Side-chain swaps in an antibody Fv directed at ribosomal protein uL29

The target was large ribosomal subunit protein uL29 from Candidatus Gottesmanbacteria bacterium: MKPKEKQSLHSMSEAELIKHISDLEAEVTKGMLDRTTKQVKNTRLFWARRQHIAVAKTVLRERALI

The starting binder was an antibody Fv, made of VH and VL: VH: QVQLVQSGAEVKKPGSSVKVSCKASGGSIRYLIISWVRQAPGQGLEWMGWIYSIFGTANYAQKFQGRVIITADESSNTAYMELNSLKSEDTAVYYCAKREIDKSPSEGGSNYLILDIWGQGTMVTVSS VL: DIVLTQTPLSLPVSLGDQASISCRSSQSLLDSNGYNLLHWYLQKPGQSPKLLIYKASNRASGVPDRFSGSGSGTDFTLKISRVEAEDLGVYFCSQSLGKQMVTFGAGTKLELK

Predicted starting complex, target first:
Amino acid sequence: MKPKEKQSLHSMSEAELIKHISDLEAEVTKGMLDRTTKQVKNTRLFWARRQHIAVAKTVLRERALI
Amino acid sequence: QVQLVQSGAEVKKPGSSVKVSCKASGGSIRYLIISWVRQAPGQGLEWMGWIYSIFGTANYAQKFQGRVIITADESSNTAYMELNSLKSEDTAVYYCAKREIDKSPSEGGSNYLILDIWGQGTMVTVSS
Amino acid sequence: DIVLTQTPLSLPVSLGDQASISCRSSQSLLDSNGYNLLHWYLQKPGQSPKLLIYKASNRASGVPDRFSGSGSGTDFTLKISRVEAEDLGVYFCSQSLGKQMVTFGAGTKLELK
């Protein structure tokens, strides 16, 4: 993940982070369905989204400090 | 707008357990923090703990550690509070509640335990 | 542990009266971002608690402007400029400093004389 992209996550509100994670998780779910019923052209995009979800969840957890 | 609907009243014997449900609608429980608060008859409010479903972790008030289990099931959009080894002093109305989400980075998580939407409550009566 | 002390515990009023409820914290509720993490809830008879004021002075959605909160650090006040029948019930202050533990005051019952 590029430093600018990571910095952008840290500048988001919690509401923005949750929306971002929710949107990415929906796209990952759609990609899983497409792999079972359709030919997927770019598996790197699917895995890149999963990496972005993991980083965004880490930012969210750090703010919770729980 | 998120709404929280709880399971019905229960009558329990000392030494048994109770599991109260809290079903969310109007939003996914995955992204909610759900707290549980109880109120004995004629008494004040007592916070029991919370769960942040996206991380699957629960945190408990010290007085309830070892007796309470708070969980969430994303497939049914429902949170649960289980209280074990019931005693007569556990007779209370049990509430679930959710917090407000931070809408700016400057809030720094300050909204996490501001309980803005509450369930209707579940009366649990413990009697022999 | 943070202890919240509410006074009075019972507040008899006539409709139209001005009412004032105090909440004192055993330690400062000011967080590192400058927010006072003290909140007020109203529980009407037979109902769930409802959020009234958050972060000392902010009215929750749908709360009339006759309700106001003030204070900082350890001393907080909820004021009702003109009590209406729908305002009767028990008022609880609550703190959320520390993000992993919530405590409540004992409550103040606002009731008719």

Every structure and outcome here came from prediction, and no affinity was measured. Binder residues carry H: or L: for the heavy or light chain, and target residues have no prefix. Numbering runs sequentially along each chain and follows no antibody scheme.

The site was mostly helical, with the hydrophobic I18, L60 and A64 among the acidic E14 and E25 and the basic K57, R61 and R63. In CDR-H1, H:R30 formed a salt bridge with E25 and H:Y31 lay against I18 and S22. CDR-H2 covered K57, L60 and R61, while CDR-H3 gathered around E14, which paired with H:R99. Each mutant was built on, and compared with, the best design so far, called the template.

With H:Y52F, the binder's predicted hold on the target tightened. The tyrosine in CDR-H2 had hydrogen-bonded to E14, whereas phenylalanine, lacking the hydroxyl, packed against L60 and A64. H:Y112 also lost its hydrogen bond to E14, so a nonpolar ring on a nonpolar patch was apparently worth more than these polar contacts. This mutant became the template.

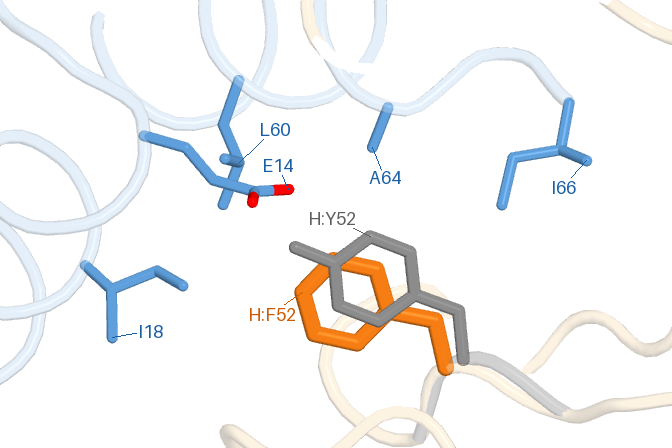
H:Y52F is shown near E14, I18, L60, A64 and I66, with the old side chain gray, the new one orange and target residues blue. Only one of the repeated predictions is pictured each time, with dashes for its possible hydrogen bonds; the description keeps to bonds found in a majority of the models.

Grafting H:N111L onto the template loosened its modelled grip. The CDR-H3 asparagine had only grazed I66. Leucine settled on A64, but H:F52 left A64 and picked up I18, and a backbone hydrogen bond between H:D102 and E14 disappeared. The new contact may have come at its neighbours' expense.

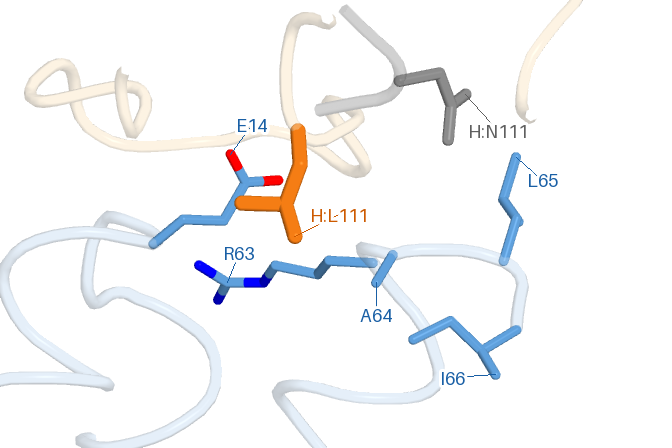
H:N111L is shown with E14, R63, A64, L65 and I66.

Given H:R99N, H:I101S and H:G109Y in CDR-H3, the model expected greatly diminished binding. The salt bridge from H:R99 to E14 vanished, and serine touched only E14 where isoleucine had also covered A15 and I18. The new tyrosine leaned on R63. Losing both charge pairing and hydrophobic cover was a plausible cause, though the swaps were not tested separately.

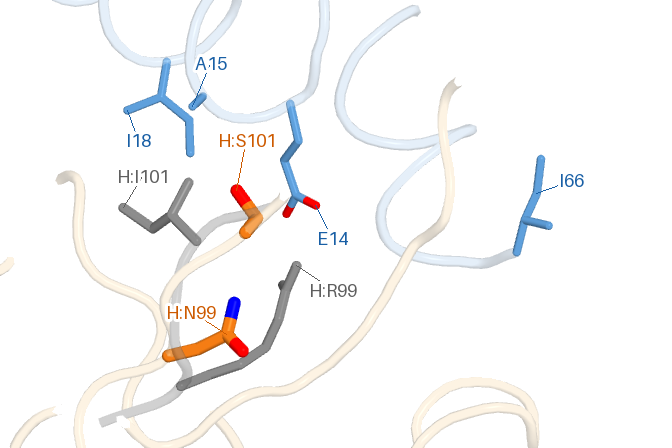
H:I101S and H:R99N are shown with E14, A15, I18 and I66.

With H:Y31G, the computed hold loosened sharply. This CDR-H1 tyrosine had rested on I18, S22 and E25 and hydrogen-bonded to E25. Glycine hardly reached I18, the binder shifted its pose, and H:I101 lost I18 as well. The ring probably helped set the binder's position along the helix.

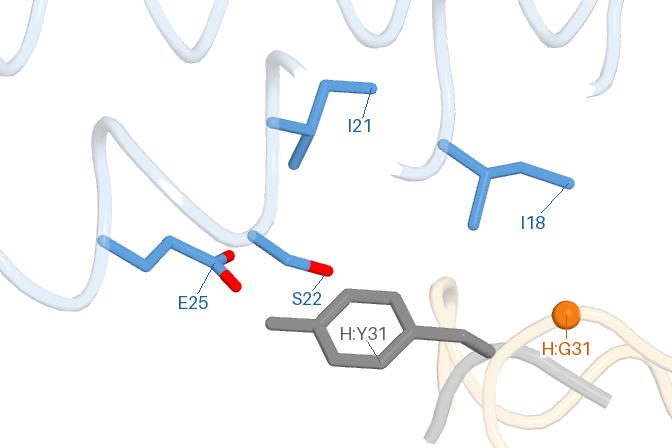
H:Y31G is shown with I18, I21, S22 and E25.

Grafting H:S106D, H:S110L and H:N111D onto the template greatly weakened its predicted grip. In CDR-H3, H:S106 had hydrogen-bonded to the backbone of the target's H10, while H:S110 and H:N111 only brushed the surface. The mutant could not be placed reliably, so its contacts were unknown. Added negative charge in a loop facing E14 was one possible cause.

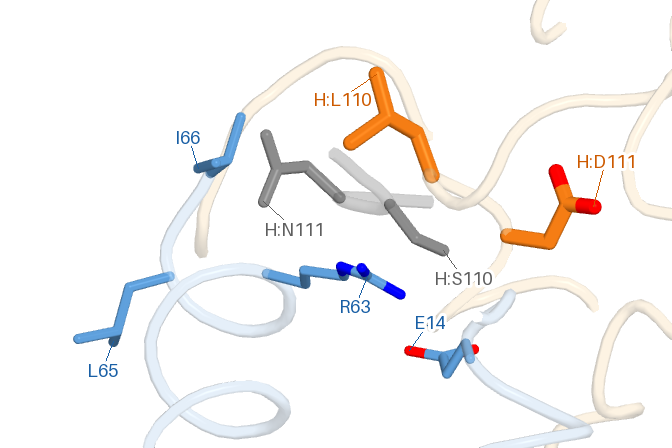
H:S110L and H:N111D are shown with E14, R63, L65 and I66.

Given H:N111E, the model expected diminished binding. A faint contact with I66 gave way to a faint one with R63, without a salt bridge. As in the leucine mutant, H:F52 moved off A64. The contacts did not clearly explain the loss, but two unlike replacements both faring worse suggested that asparagine suited the loop's shape.

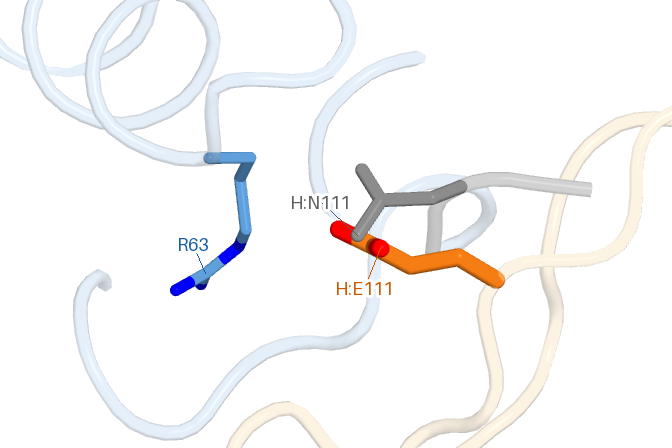
H:N111E is shown with R63, with the old binder overlaid on the new pose.

With H:F52H, the predicted hold became much looser. Histidine packed against I18 in place of L60 and A64, and H:Y31 lost both its contact with S22 and its hydrogen bond to E25. Like the original tyrosine, histidine is more polar than phenylalanine, which supported the idea that this position preferred a wholly nonpolar ring.

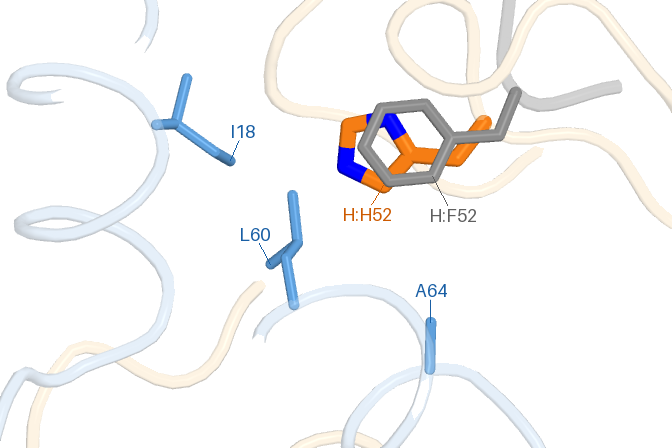
H:F52H is shown with I18, L60 and A64.

Grafting H:Y31L onto the template loosened its computed grip considerably. Leucine kept the contact with I18 but gave up S22 and E25, and it had no hydroxyl to offer the glutamate. Hydrophobicity alone seemed insufficient at a spot where tyrosine had spanned both nonpolar and polar surface.

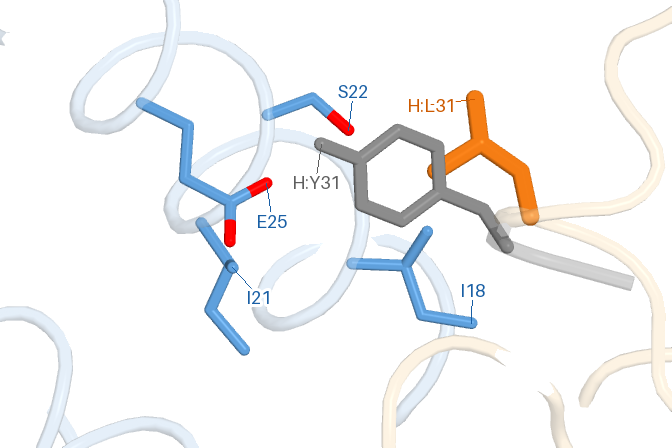
H:Y31L is shown with I18, I21, S22 and E25.

Given H:Y31W, H:F52S and H:R99F, the model expected far weaker binding. These swaps, one in each heavy-chain CDR, removed the hydroxyl that bonded to E25, the ring on L60 and A64, and the charge that paired with E14. No dependable pose emerged, and the damage could not be assigned to any one swap.

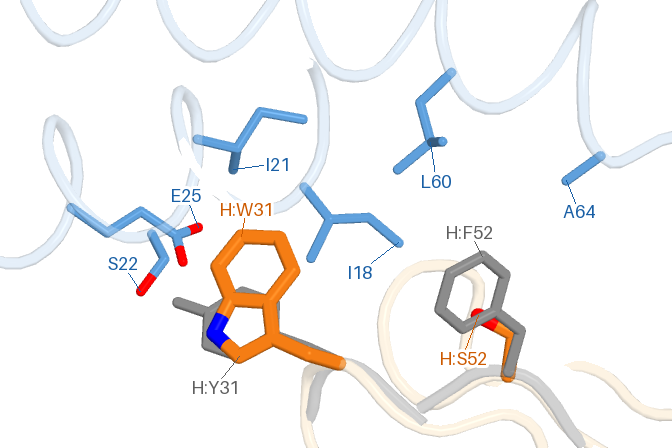
H:Y31W and H:F52S are overlaid on the template's pose, with I18, S22, E25, L60 and A64.

With H:R30T, H:I54Y and H:I101K, the modelled hold slackened greatly. In the template, H:R30 paired with E25, H:I54 lay against K57, and H:I101 covered E14, A15 and I18. The mutant's placement was too uncertain to read. Removing a salt bridge and putting a charge over A15 and I18 could both have contributed.

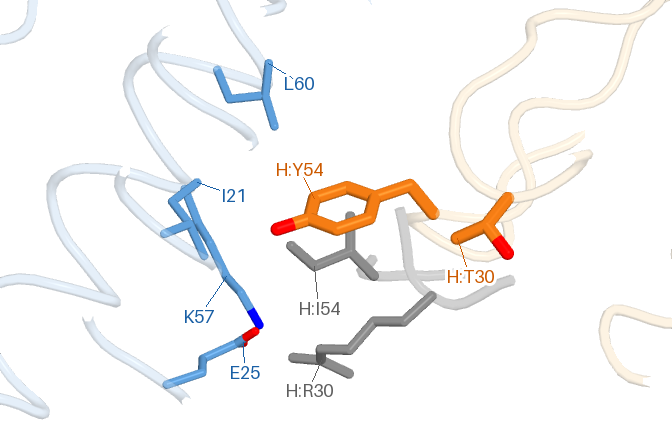
H:I54Y and H:R30T are shown with I21, E25, K57 and L60.

Grafting H:T57L, H:S106N and L:S96T onto the template improved its predicted grip. In CDR-H2, leucine reached R61 where threonine had made no lasting contact, and H:F52 gained L65. In CDR-H3, asparagine kept the bond to the backbone of the target's H10 while also packing against R63 and hydrogen-bonding to it. The CDR-L3 position had no steady contact before or after.

Arginine offers both a hydrocarbon stem and a polar tip, so either heavy-chain swap could have helped, but neither was tested alone. All three swaps passed into the template.

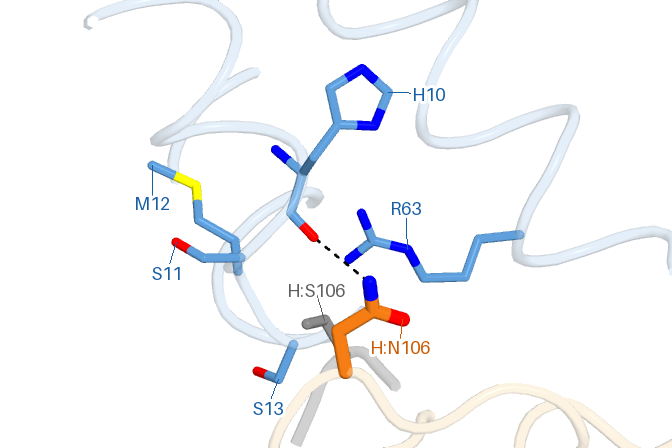
H:S106N is shown with the target's H10, S11, M12, S13 and R63.

Given H:I54L, H:R99E and H:I101G, the model expected severely diminished binding and found no trustworthy pose. Glutamate put a negative charge where arginine had paired with E14, glycine removed the cover over E14, A15 and I18, and leucine reshaped the side chain beside K57. Repulsion from E14 was a likely factor, although it was not isolated.

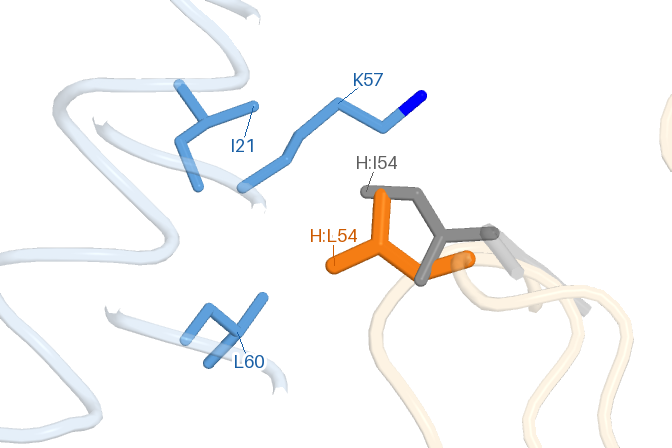
H:I54L is overlaid on the template's pose, with I21, K57 and L60.

With H:F52G, H:F55Y and H:D102Y, the computed hold loosened markedly. Glycine made none of the contacts that H:F52 had with L60, A64 and L65. H:F55 had lain across K57, L60 and R61, whereas H:Y55 sat on L60 and A64 with hydrogen bonds to E14 and R61, perhaps drifting into the vacated space. In CDR-H3, H:Y102 merely skimmed A15, without the aspartate's backbone hydrogen bonds to E14 and A15. Each swap's share of the loss remained unknown.

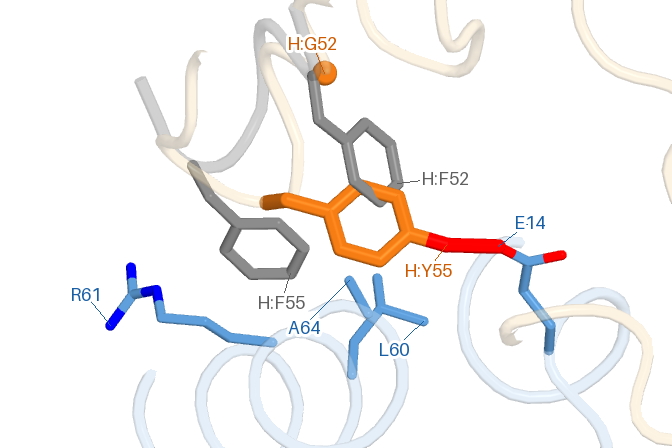
H:F55Y and H:F52G are shown with E14, L60, R61 and A64, with the old binder overlaid on the new pose.

Grafting H:D102P onto the template strengthened its modelled grip. Proline kept the backbone hydrogen bond with A15 and packed against E14 instead of bonding to it. Further along CDR-H3, H:K103 exchanged its packing on A15 for a backbone hydrogen bond to S13, H:P105 met S13, and the backbones of H:G109 and R63 bonded.

Proline removed a negative charge near E14 and probably stiffened the loop in a useful shape. Tyrosine had removed that charge too, but in a mutant with other swaps and without the A15 bond. H:D102P was carried forward into the template.

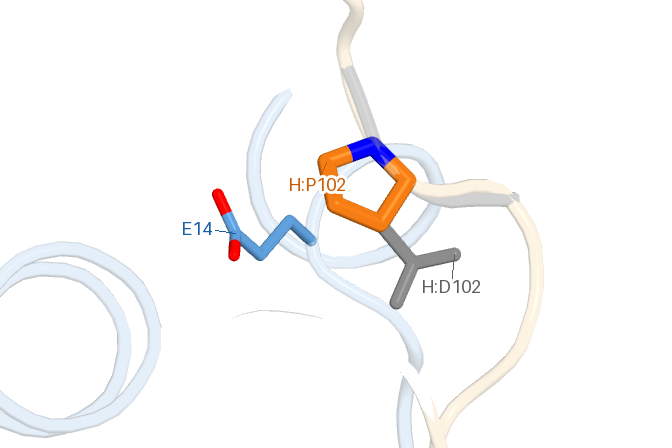
H:D102P is shown with E14.

Given H:F55Q, H:G108D and H:G109A, the model expected much poorer binding. H:F55 had covered K57, L60 and R61, H:G108 had lightly touched E14 and R63, and H:G109 had bonded to the R63 backbone. The mutant had no convincing pose. The missing ring might have been responsible, as might the loss of glycines, which allow turns that other residues resist.

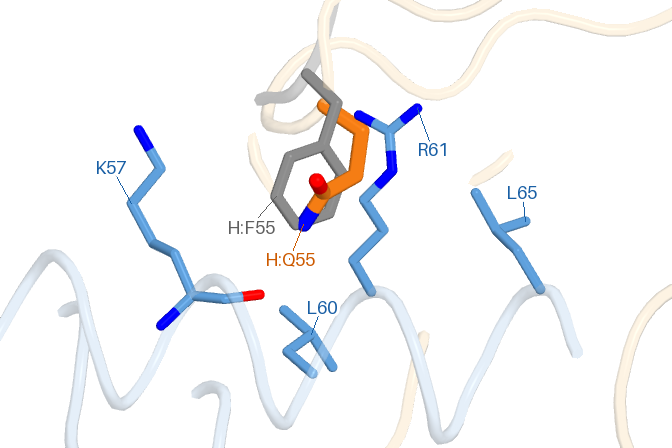
H:F55Q is overlaid on the template's pose, with K57, L60, R61 and L65.

With H:Y31N, the predicted hold loosened drastically, and the binder could no longer be placed with confidence. Asparagine can donate a hydrogen bond, but it was presumably too short to cover I18 and S22 while reaching E25. Together with the glycine and leucine mutants, this suggested a need for both a broad surface and a distant polar tip.

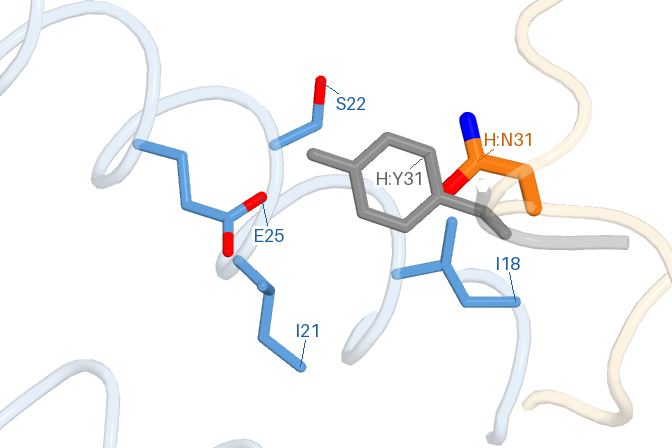
H:Y31N is overlaid on the template's pose, with I18, I21, S22 and E25.

Grafting H:S110P onto the template left its computed grip about the same. By this stage, the CDR-H3 serine packed against L65 and made backbone hydrogen bonds with A64 and I66. Proline, which has no backbone NH, lost those bonds and rested on L65 and I66. Packing and rigidity may have offset the loss, and the template kept its serine.

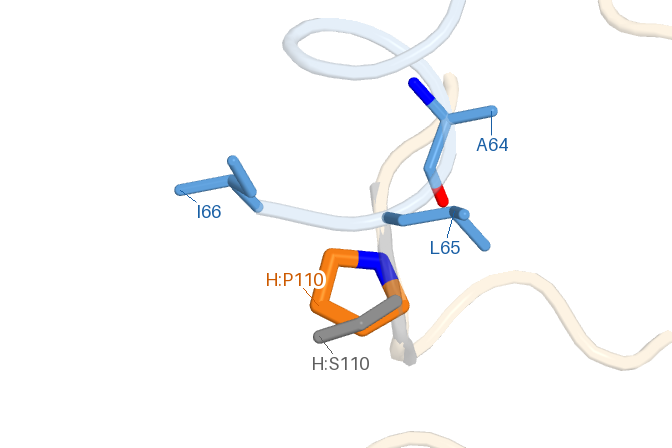
H:S110P is shown with A64, L65 and I66.

Given H:I101K, H:G109F and H:S110I in CDR-H3, the model expected strongly diminished binding. Lysine kept none of the contacts with E14, A15 and I18, despite being opposite in charge to E14. H:F109 packed against E14 and A64 but lacked the backbone bond to R63, and H:I110 came away from A64, L65 and I66. H:P102 also lost its bond with A15, and H:W50 and H:F52 lost L65, suggesting that the swaps together unseated the loop and its neighbours.

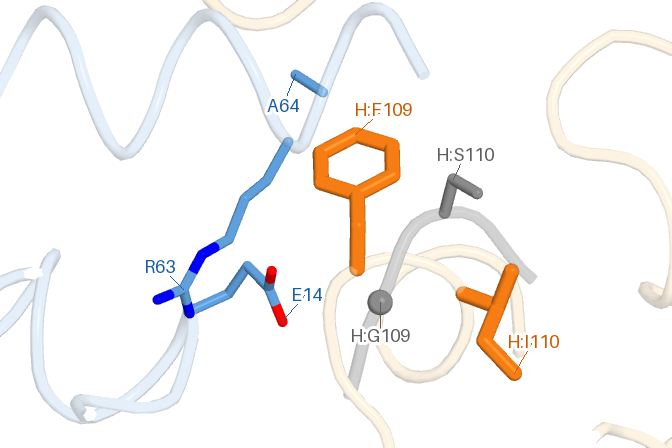
H:G109F and H:S110I are shown with E14, R63 and A64, with the old binder overlaid on the new pose.

The best design overall carried H:Y52F, H:T57L, H:D102P, H:S106N and L:S96T. It was predicted to bind far better than the starting Fv, and its interface was modelled with confidence.

Its sequence was: VH: QVQLVQSGAEVKKPGSSVKVSCKASGGSIRYLIISWVRQAPGQGLEWMGWIFSIFGLANYAQKFQGRVIITADESSNTAYMELNSLKSEDTAVYYCAKREIPKSPNEGGSNYLILDIWGQGTMVTVSS VL: DIVLTQTPLSLPVSLGDQASISCRSSQSLLDSNGYNLLHWYLQKPGQSPKLLIYKASNRASGVPDRFSGSGSGTDFTLKISRVEAEDLGVYFCSQTLGKQMVTFGAGTKLELK

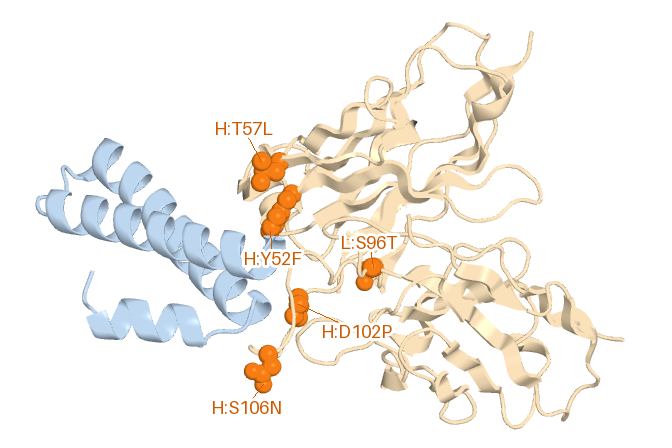
The whole final complex is shown with the target pale blue, the binder pale orange and the side chains that differ from the start as orange spheres.

Against this target, the predictions favored an interface carried by the heavy chain. Single swaps gave the firmest lessons: tyrosine at H:31 to span I18, S22 and E25, nonpolar phenylalanine at H:52 for the patch around L60, A64 and L65, and proline at H:102 beside E14. Asparagine was preferred at H:111 for unclear reasons, while H:110 accepted serine or proline.

Combined swaps, which were less conclusive, pointed to arginines at H:30 and H:99 opposite E25 and E14, isoleucine at H:101 over A15 and I18, and phenylalanine at H:55 across K57, L60 and R61. They also favored leucine at H:57 and asparagine at H:106 to engage R61 and R63, and glycine at H:109, where the loop met the target's backbone.

The predictions disfavored shrinking H:Y31 or making H:F52 more polar, along with combinations that removed the salt bridges, replaced H:I101, or brought acidic or bulky side chains into the tip of CDR-H3. A new contact tended to help only when the established ones on E14, I18 and E25 largely survived.